The target was a hydrolase from Campylobacter.

Target sequence: MKNIIVYIHGKGGSAQEAAHFQPLFADSDVLGFDYEARTPREAKEEFVPFFEPILKSRKSVTIVANSIGAFFAMHALQGMEIKKAYFISPIVNMQILIEKVMSQARVSEDELRDMGELDTGSGEKLSWKYLCYAREHPICWTAPTHILYGKKDGLTSFETICEFANQIKATLTVMKNGEHRFHTFFR

Starting minibinder sequence: MFDFFEFLKSKSPESVFLILQILYIIVKDENNNGSDDDFKLKLSDEEKKEVLESFEEFLDFFFDDDFFD

Predicted starting complex, target first:
């Protein structure tokens, strides 16, 4: 049985991104995972059937996940035998993120509840059911995990990522704001 | 035979950035926790050291300042 690395893309990405780093590995298969999920409930429905046969047929499963893909993976795959996880700029607290988007869009909780769903002026979509689900289902993740975090991350605060890394006992690597080059690279 | 620098030169700037982020976190984990026989990179020890010590310099090499200005 061969070891496998499963790449889990972020918003707007695709499984094809895995092709960029597949040649770097000598003895592991690298597989990109295309998913359509936009909510954690949908992620469970897609991720579990995709990962279960892989976990049964492979010597080990390592995941590499970007942003929202890391959030979906942690929610859907908690309790499964993942050997190791590498998360790049992960979303780790969806409740806080949704509330931040609401505040920036000047959307009240009552307003979102009454409408159910609401498109913001910035192209983001808010969902009452998603917010409620996020509040009721905090992430519980136990696999050995390493996080790469940029300190000027606009989605996840440094306090949030540090608290989460401590909670799950992940190794946290911070590309500092003294990491001017890292931030400049994104501009 | 795998040539890491020629590999990077063949990629778009966005792909290079993704590759370097992934390599950086994996090599850093390997450096701190030891090699994993189940998870082998095709990089030499010198290339791994370059990733850890020169990540930003690699980015500068493959991303012209005019590209980001």
């Amino acid at each position: 049985m061969k070891n496998i690395i499963v790449y889990i893309h972020g918003k707007g990405g695709s499984a094809q991104e895995a092709a960029h780093f597949q040649p770097l590995f000598a003895d592991s298969d690298v597989l990109g995972f295309d998913y359509e999920a936009r909510t954690p409930r949908e992620a469970k429905e897609e991720f579990v059937p995709f990962f279960e046969p892989i976990l049964k047929s492979r010597k080990s499963v390592t995941i590499v996940a970007n942003s929202i893909g890391a959030f979906f993976a942690m929610h859907a795959l908690q309790g499964m035998e993942i050997k190791k996880a590498y998360f790049i700029s992960p979303i780790v607290n969806m409740q806080i993120l949704i509330e931040k988007v609401m505040s920036q869009a000047r959307v009240s909780e009552d307003e979102l509840r009454d409408m159910g769903e609401l498109d913001t002026g910035s192209g983001e979509k808010l969902s009452w059911k998603y917010l409620c689900y996020a509040r009721e289902h905090p992430i519980c993740w136990t696999a050995p995990t390493h996080i790469l975090y940029g300190k000027k991350d606009g989605l996840t605060s440094f306090e949030t990522i540090c608290e989460f890394a401590n909670q799950i006992k992940a190794t946290l690597t911070v590309m500092k704001n003294g990491e001017h080059r890292f931030h400049t690279f994104f501009r | 035979m795998f040539d890491f620098f020629e590999f990077l030169k063949s990629k778009s700037p966005e792909s290079v950035f993704l590759i370097l982020q992934i390599l950086y976190i994996i090599v850093k984990d390997e450096n701190n926790n030891g090699s994993d026989d189940d998870f082998k990179l095709k990089l030499s020890d010198e290339e791994k050291k370059e990733v850890l010590e020169s990540f930003e310099e690699f980015l500068d090499f493959f991303f012209d300042d005019d590209f980001f200005d």

All structures and binding effects described here were predicted by computation, not measured in a laboratory.

## Variant 1: Y24L and D29M

In the binder's second helix, Y24 lay against target L148 and M175, while D29 formed a salt bridge with target K84 and a hydrogen bond with Y86. Mutating both was computed to be unfavorable, so the starting design remained the reference. The leucine reached only M175. The methionine touched target Y86, H146 and T171 but could not replace the aspartate's polar bonds. Either loss may have been responsible.

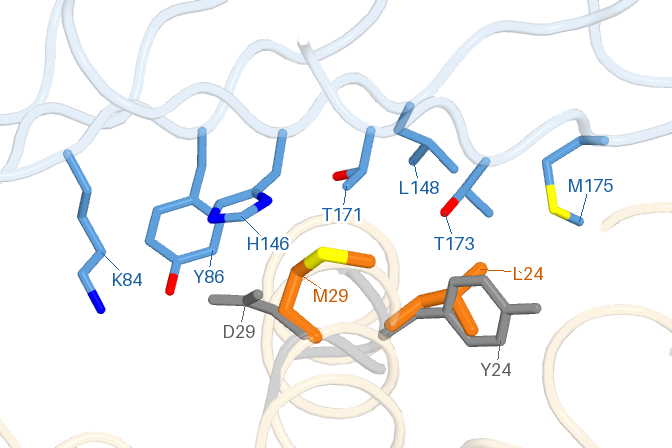
D29M and Y24L near target K84, Y86, L148 and M175, with old side chains gray, new ones orange and target residues blue. Dashes in these pictures mark polar contacts in a single prediction; the description keeps to bonds found in a majority of the models.

## Variant 2: S15Y and F39V

Binder S15, in the second helix, hydrogen-bonded to target H20, and F39, in the following loop, rested on target I5, F25, T62 and Y86. This pair of mutations was computed to be favorable and became the reference. The tyrosine lay against H20 without the hydrogen bond, and the valine kept its predecessor's partners except F25. Binder L18 and I19 also gained contact with target F21. Closer seating of the helix may explain the gain, though neither mutation was tested alone.

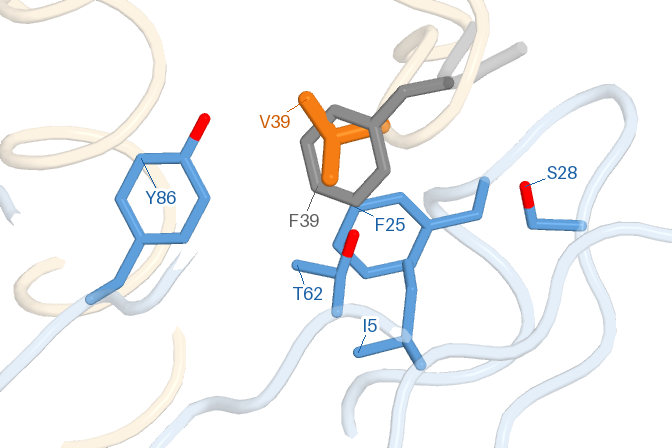
F39V with target I5, F25, S28, T62 and Y86.

## Variant 3: F17W and L41V

Binder F17, in the second helix, touched target F182 and F186, and loop residue L41 touched target L24 and F25. Predicted binding was essentially unchanged by the mutations, and neither was kept. The tryptophan shifted to target R181, while the shorter valine retained only F25. The original contacts seemed replaceable, although opposing effects could have canceled.

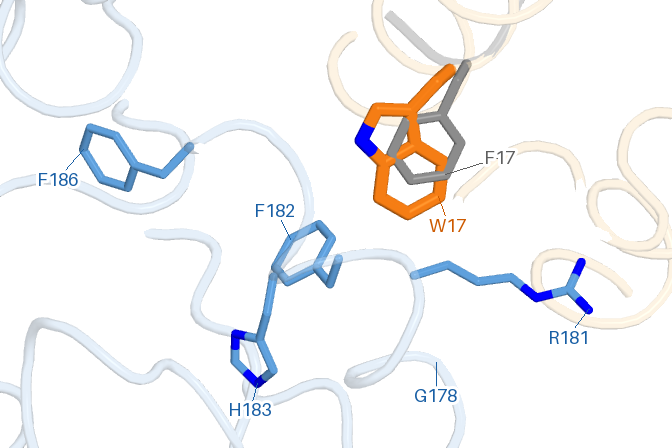
F17W with target R181, F182, H183 and F186.

## Variant 4: Y15M and L59F

Binder Y15 rested on target H20, whereas L59, in the third helix, had no lasting partner. The variant was computed to be neutral, leaving the reference in place. The methionine touched target E17 and H20, suggesting that a ring was not essential at position 15. The phenylalanine reached target G150 and M175, but contacts lost elsewhere, including that of binder I19 with target F21, may have offset this.

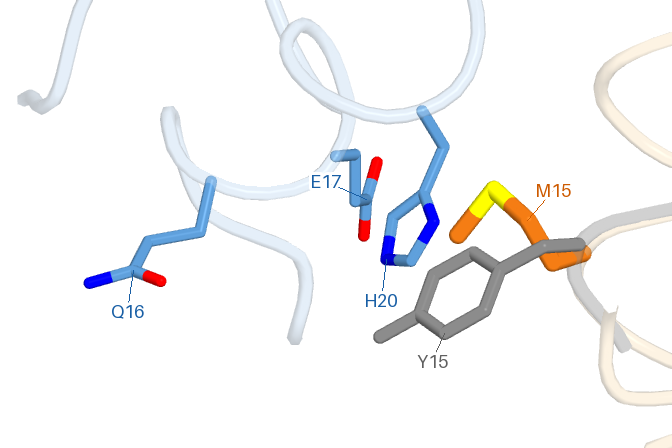
Y15M with target Q16, E17 and H20.

## Variant 5: F2W and K11S

These mutations fell in the binder's early loops, where F2 touched target L24 and K11 touched target H20. They made no appreciable difference to predicted binding and were set aside. The tryptophan moved to target P23, and the serine lost contact. Binder D60 gained hydrogen bonds to the backbone of target K176 and N177, with no net benefit. Both loop positions were probably peripheral.

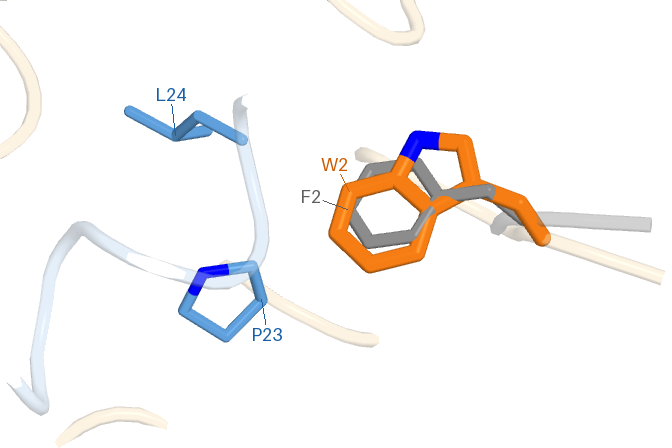
F2W with target P23 and L24.

## Variant 6: Q21E and D29N

Binder Q21, in the second helix, lay against target I88 and L148. D29 paired with target K84 and, in this reference, hydrogen-bonded to both Y86 and H146. Exchanging amide and acid at these positions was computed to be unfavorable, and the reference stood.

The asparagine preserved the hydrogen bonds but lost the salt bridge, although binder D36 picked up K84. The glutamate added a hydrogen bond to target H183 while placing a charge beside nonpolar side chains, where shedding water is costly. Together with variant 1, this suggested that the charge at position 29 mattered, but each variant carried another plausible liability.

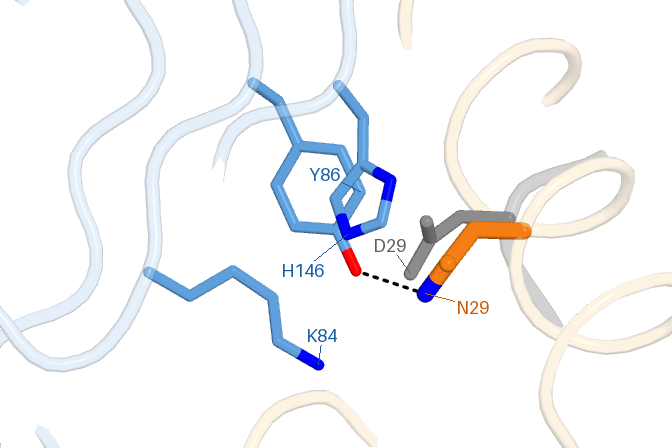
D29N with target K84, Y86 and H146.

## Variant 7: Y24F and K28D

A helical turn apart, binder Y24 contacted target L148 and M175, and K28 contacted target T173. The computed effect of mutating them was neutral, so the reference was retained. The phenylalanine kept the tyrosine's partners and added T173, implying that the hydroxyl was dispensable. The aspartate hydrogen-bonded to target H146 and T173, perhaps merely replacing bonds those residues could make with water.

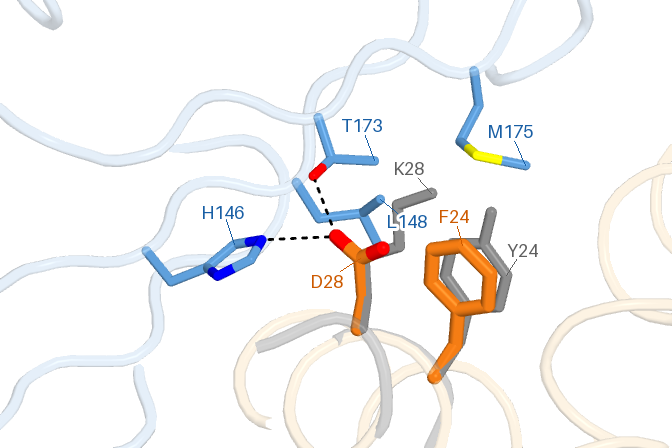
Y24F and K28D with target H146, L148, T173 and M175.

## Variant 8: K11N and F63D

Binder K11 leaned on target H20, while F63, in the C-terminal loop, made no persistent contact in the reference. Predicted binding stayed about level, and the mutations were dropped. The asparagine hydrogen-bonded to H20, and the aspartate only grazed target N177. Such interactions in flexible loops probably contributed little.

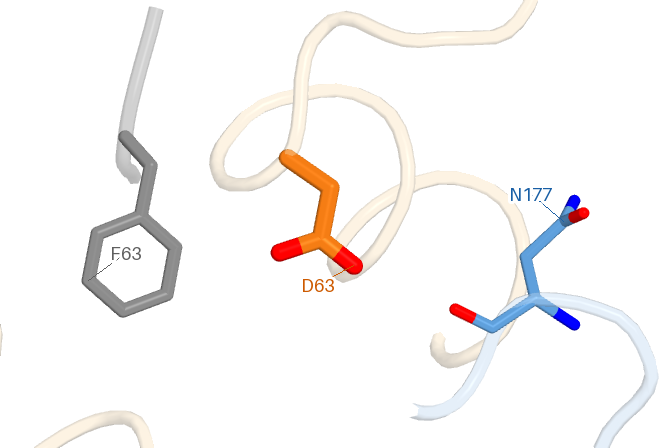
F63D near target N177, with the old binder superimposed on the new pose.

## Variant 9: F55Y and F63E

In the third helix, binder F55 lay on target M175, while F63 lacked a regular partner. This variant was computed to be neither favorable nor unfavorable and was not adopted. The tyrosine preserved the M175 contact, presumably through the same ring surface, and the glutamate stayed clear of the target.

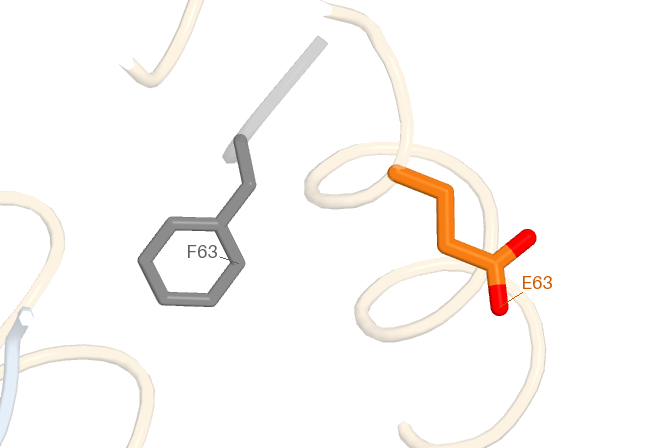
F63E, with the old binder superimposed on the new pose and no target residue near enough to draw.

## Variant 10: N32S and F63K

Binder N32, late in the second helix, touched target T171, and the unengaged F63 was again mutated. The computed outcome was little different from the reference, which was kept. The smaller serine scarcely reached T171, and the lysine found no partner. Tolerance of either charge at position 63 was consistent with a site left in solvent.

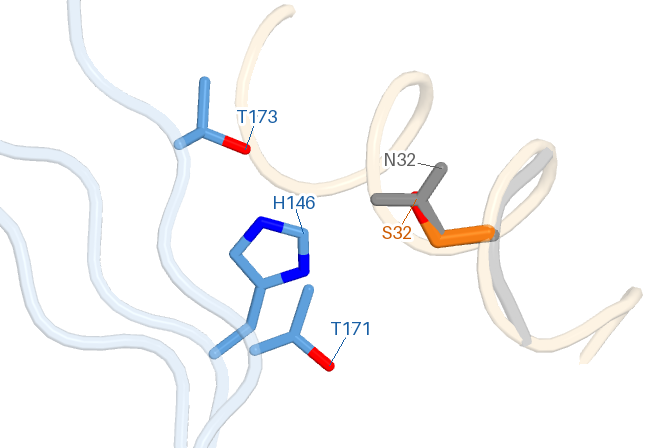
N32S with target H146, T171 and T173.

## Variant 11: Y15N and I25Y

Binder Y15 rested on target H20. I25, midway along the second helix, sat against the target's sheet at Y86, H146, I147 and L148. The combination was computed to be strongly unfavorable and was discarded.

The asparagine hydrogen-bonded to H20. The new tyrosine reached further, to target F87 and I88, and hydrogen-bonded to the backbone of H146, I147 and L148. Yet binder L18 and I19 lost target F21, and binder N32 lost target T171. The bulky ring may have wedged the helix out of position, so that extra local contacts came at the expense of overall fit. Y15N could have shared the blame, since those F21 contacts had first appeared in the variant that introduced Y15.

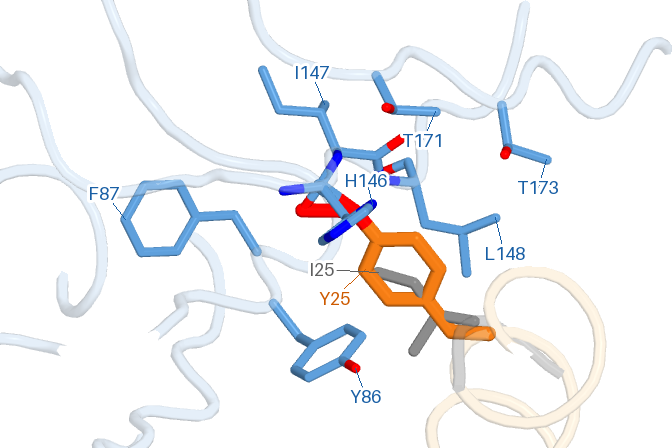
I25Y with target Y86, F87, H146, I147 and L148.

## Variant 12: E14R and N33Y

At opposite ends of the second helix, binder E14 brushed target F186 and N33 hydrogen-bonded to target T171. The mutations were computed to be neutral and were not carried forward. The arginine lay against target F185. The tyrosine both bonded to and rested on T171, but binder N32 lost that contact, so one neighbor may simply have replaced the other.

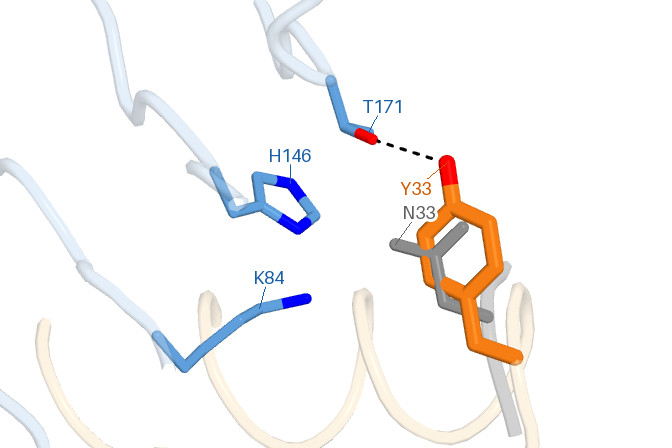
N33Y with target K84, H146 and T171.

## Variant 13: F2G and E14D

Binder F2 touched target L24, and E14 made only glancing contact with target F186. Shortening both left predicted binding much as it was, and the reference held. Neither replacement engaged the target, and binder L41 and K42 lost contact with target L24 and P23, respectively. That even glycine was tolerated suggested a minor role for the F2 ring.

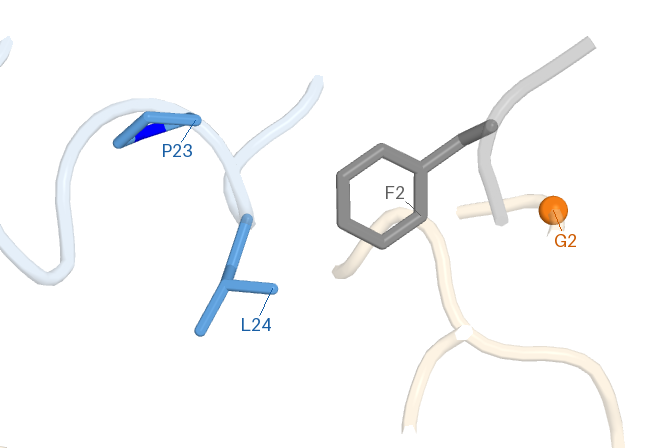
F2G with target P23 and L24.

## Variant 14: Y24F and K42Y

Binder Y24 lay on target L148 and M175. Loop residue K42 ran along target P23 to A26, hydrogen-bonding to the P23 backbone and pairing its own backbone with that of target L24. No real change in binding was computed, and the variant was passed over. F24 again added target T173. Y42 lost P23 but kept the backbone bond, which needs no particular side chain and may explain the tolerance.

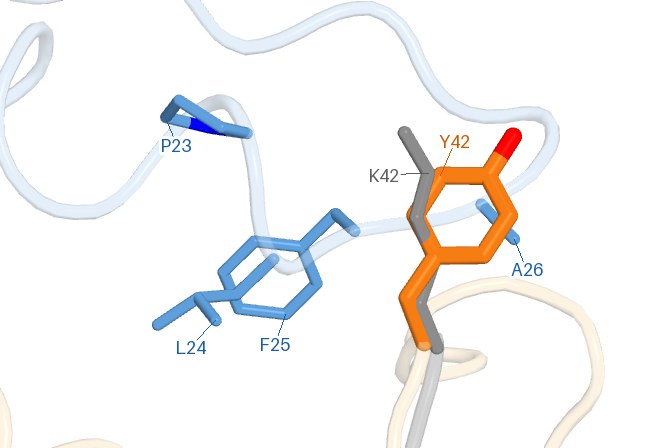
K42Y with target P23, L24, F25 and A26.

## Variant 15: L23A and N32I

Within the second helix, binder L23 contacted target L24, and N32 contacted target T171. Together the mutations were computed to be favorable, making this variant the reference. The alanine hardly reached target L24, but binder I19 now did, and binder E56 gained target M175. The isoleucine stayed on T171, where a nonpolar side chain could suit the threonine's methyl group. Trimming L23 may also have let the helix settle, and the two contributions could not be separated.

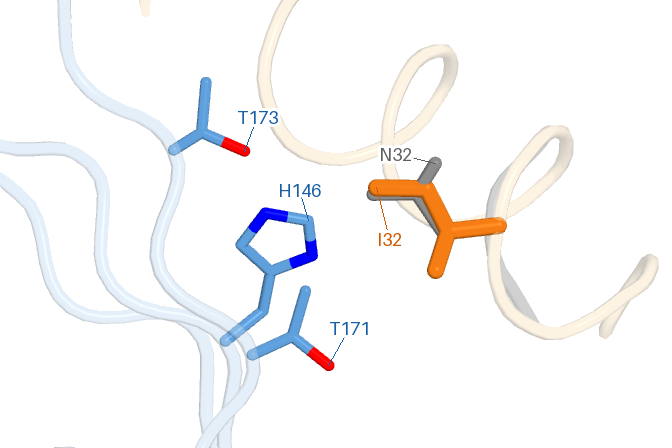
N32I with target H146, T171 and T173.

## What the predictions favored

The best design overall carried S15Y, L23A, N32I and F39V. Its interface was predicted with confidence, and its computed binding was more favorable than that of the starting design.

Final sequence: MFDFFEFLKSKSPEYVFLILQIAYIIVKDENINGSDDDVKLKLSDEEKKEVLESFEEFLDFFFDDDFFD

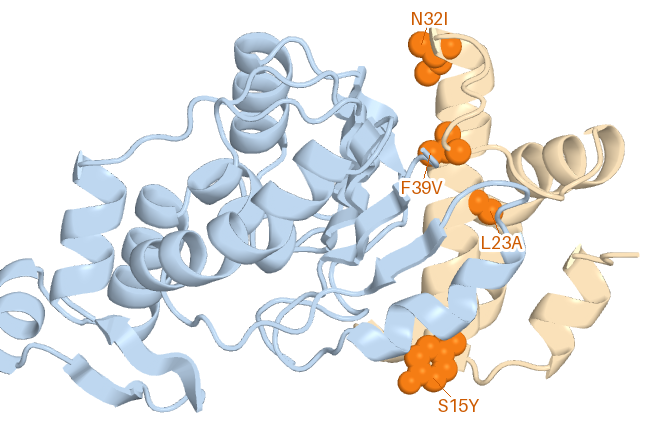
The final complex, with the target pale blue, the binder pale orange and the side chains that differ from the start as orange spheres.

The predictions favored a closely seated second helix with an aliphatic face. Binder L18, I19, I22 and I26, which were never mutated, covered the patch around target F21, F25 and Y86, while I25 fitted against the sheet. Beside them, the preferred residues were an uncharged Q21 near target I88 and L148, an aromatic at position 24 over L148 and M175, and an acidic D29 facing K84. The following loop added V39 against target I5, T62 and Y86, and backbone bonds from K40 and K42.

The favorable pairs combined a larger, less polar residue at binder position 15 or 32 with a smaller nonpolar one at 39 or 23. Binder positions 2, 11, 14 and 63 tolerated varied chemistry and offered no computed gain. Although paired mutations left individual causes uncertain, the predictions argued against removing the charge at 29, adding one at 21, giving up the ring at 24 and, most strongly, combining a bulky ring at 25 with a small polar residue at 15.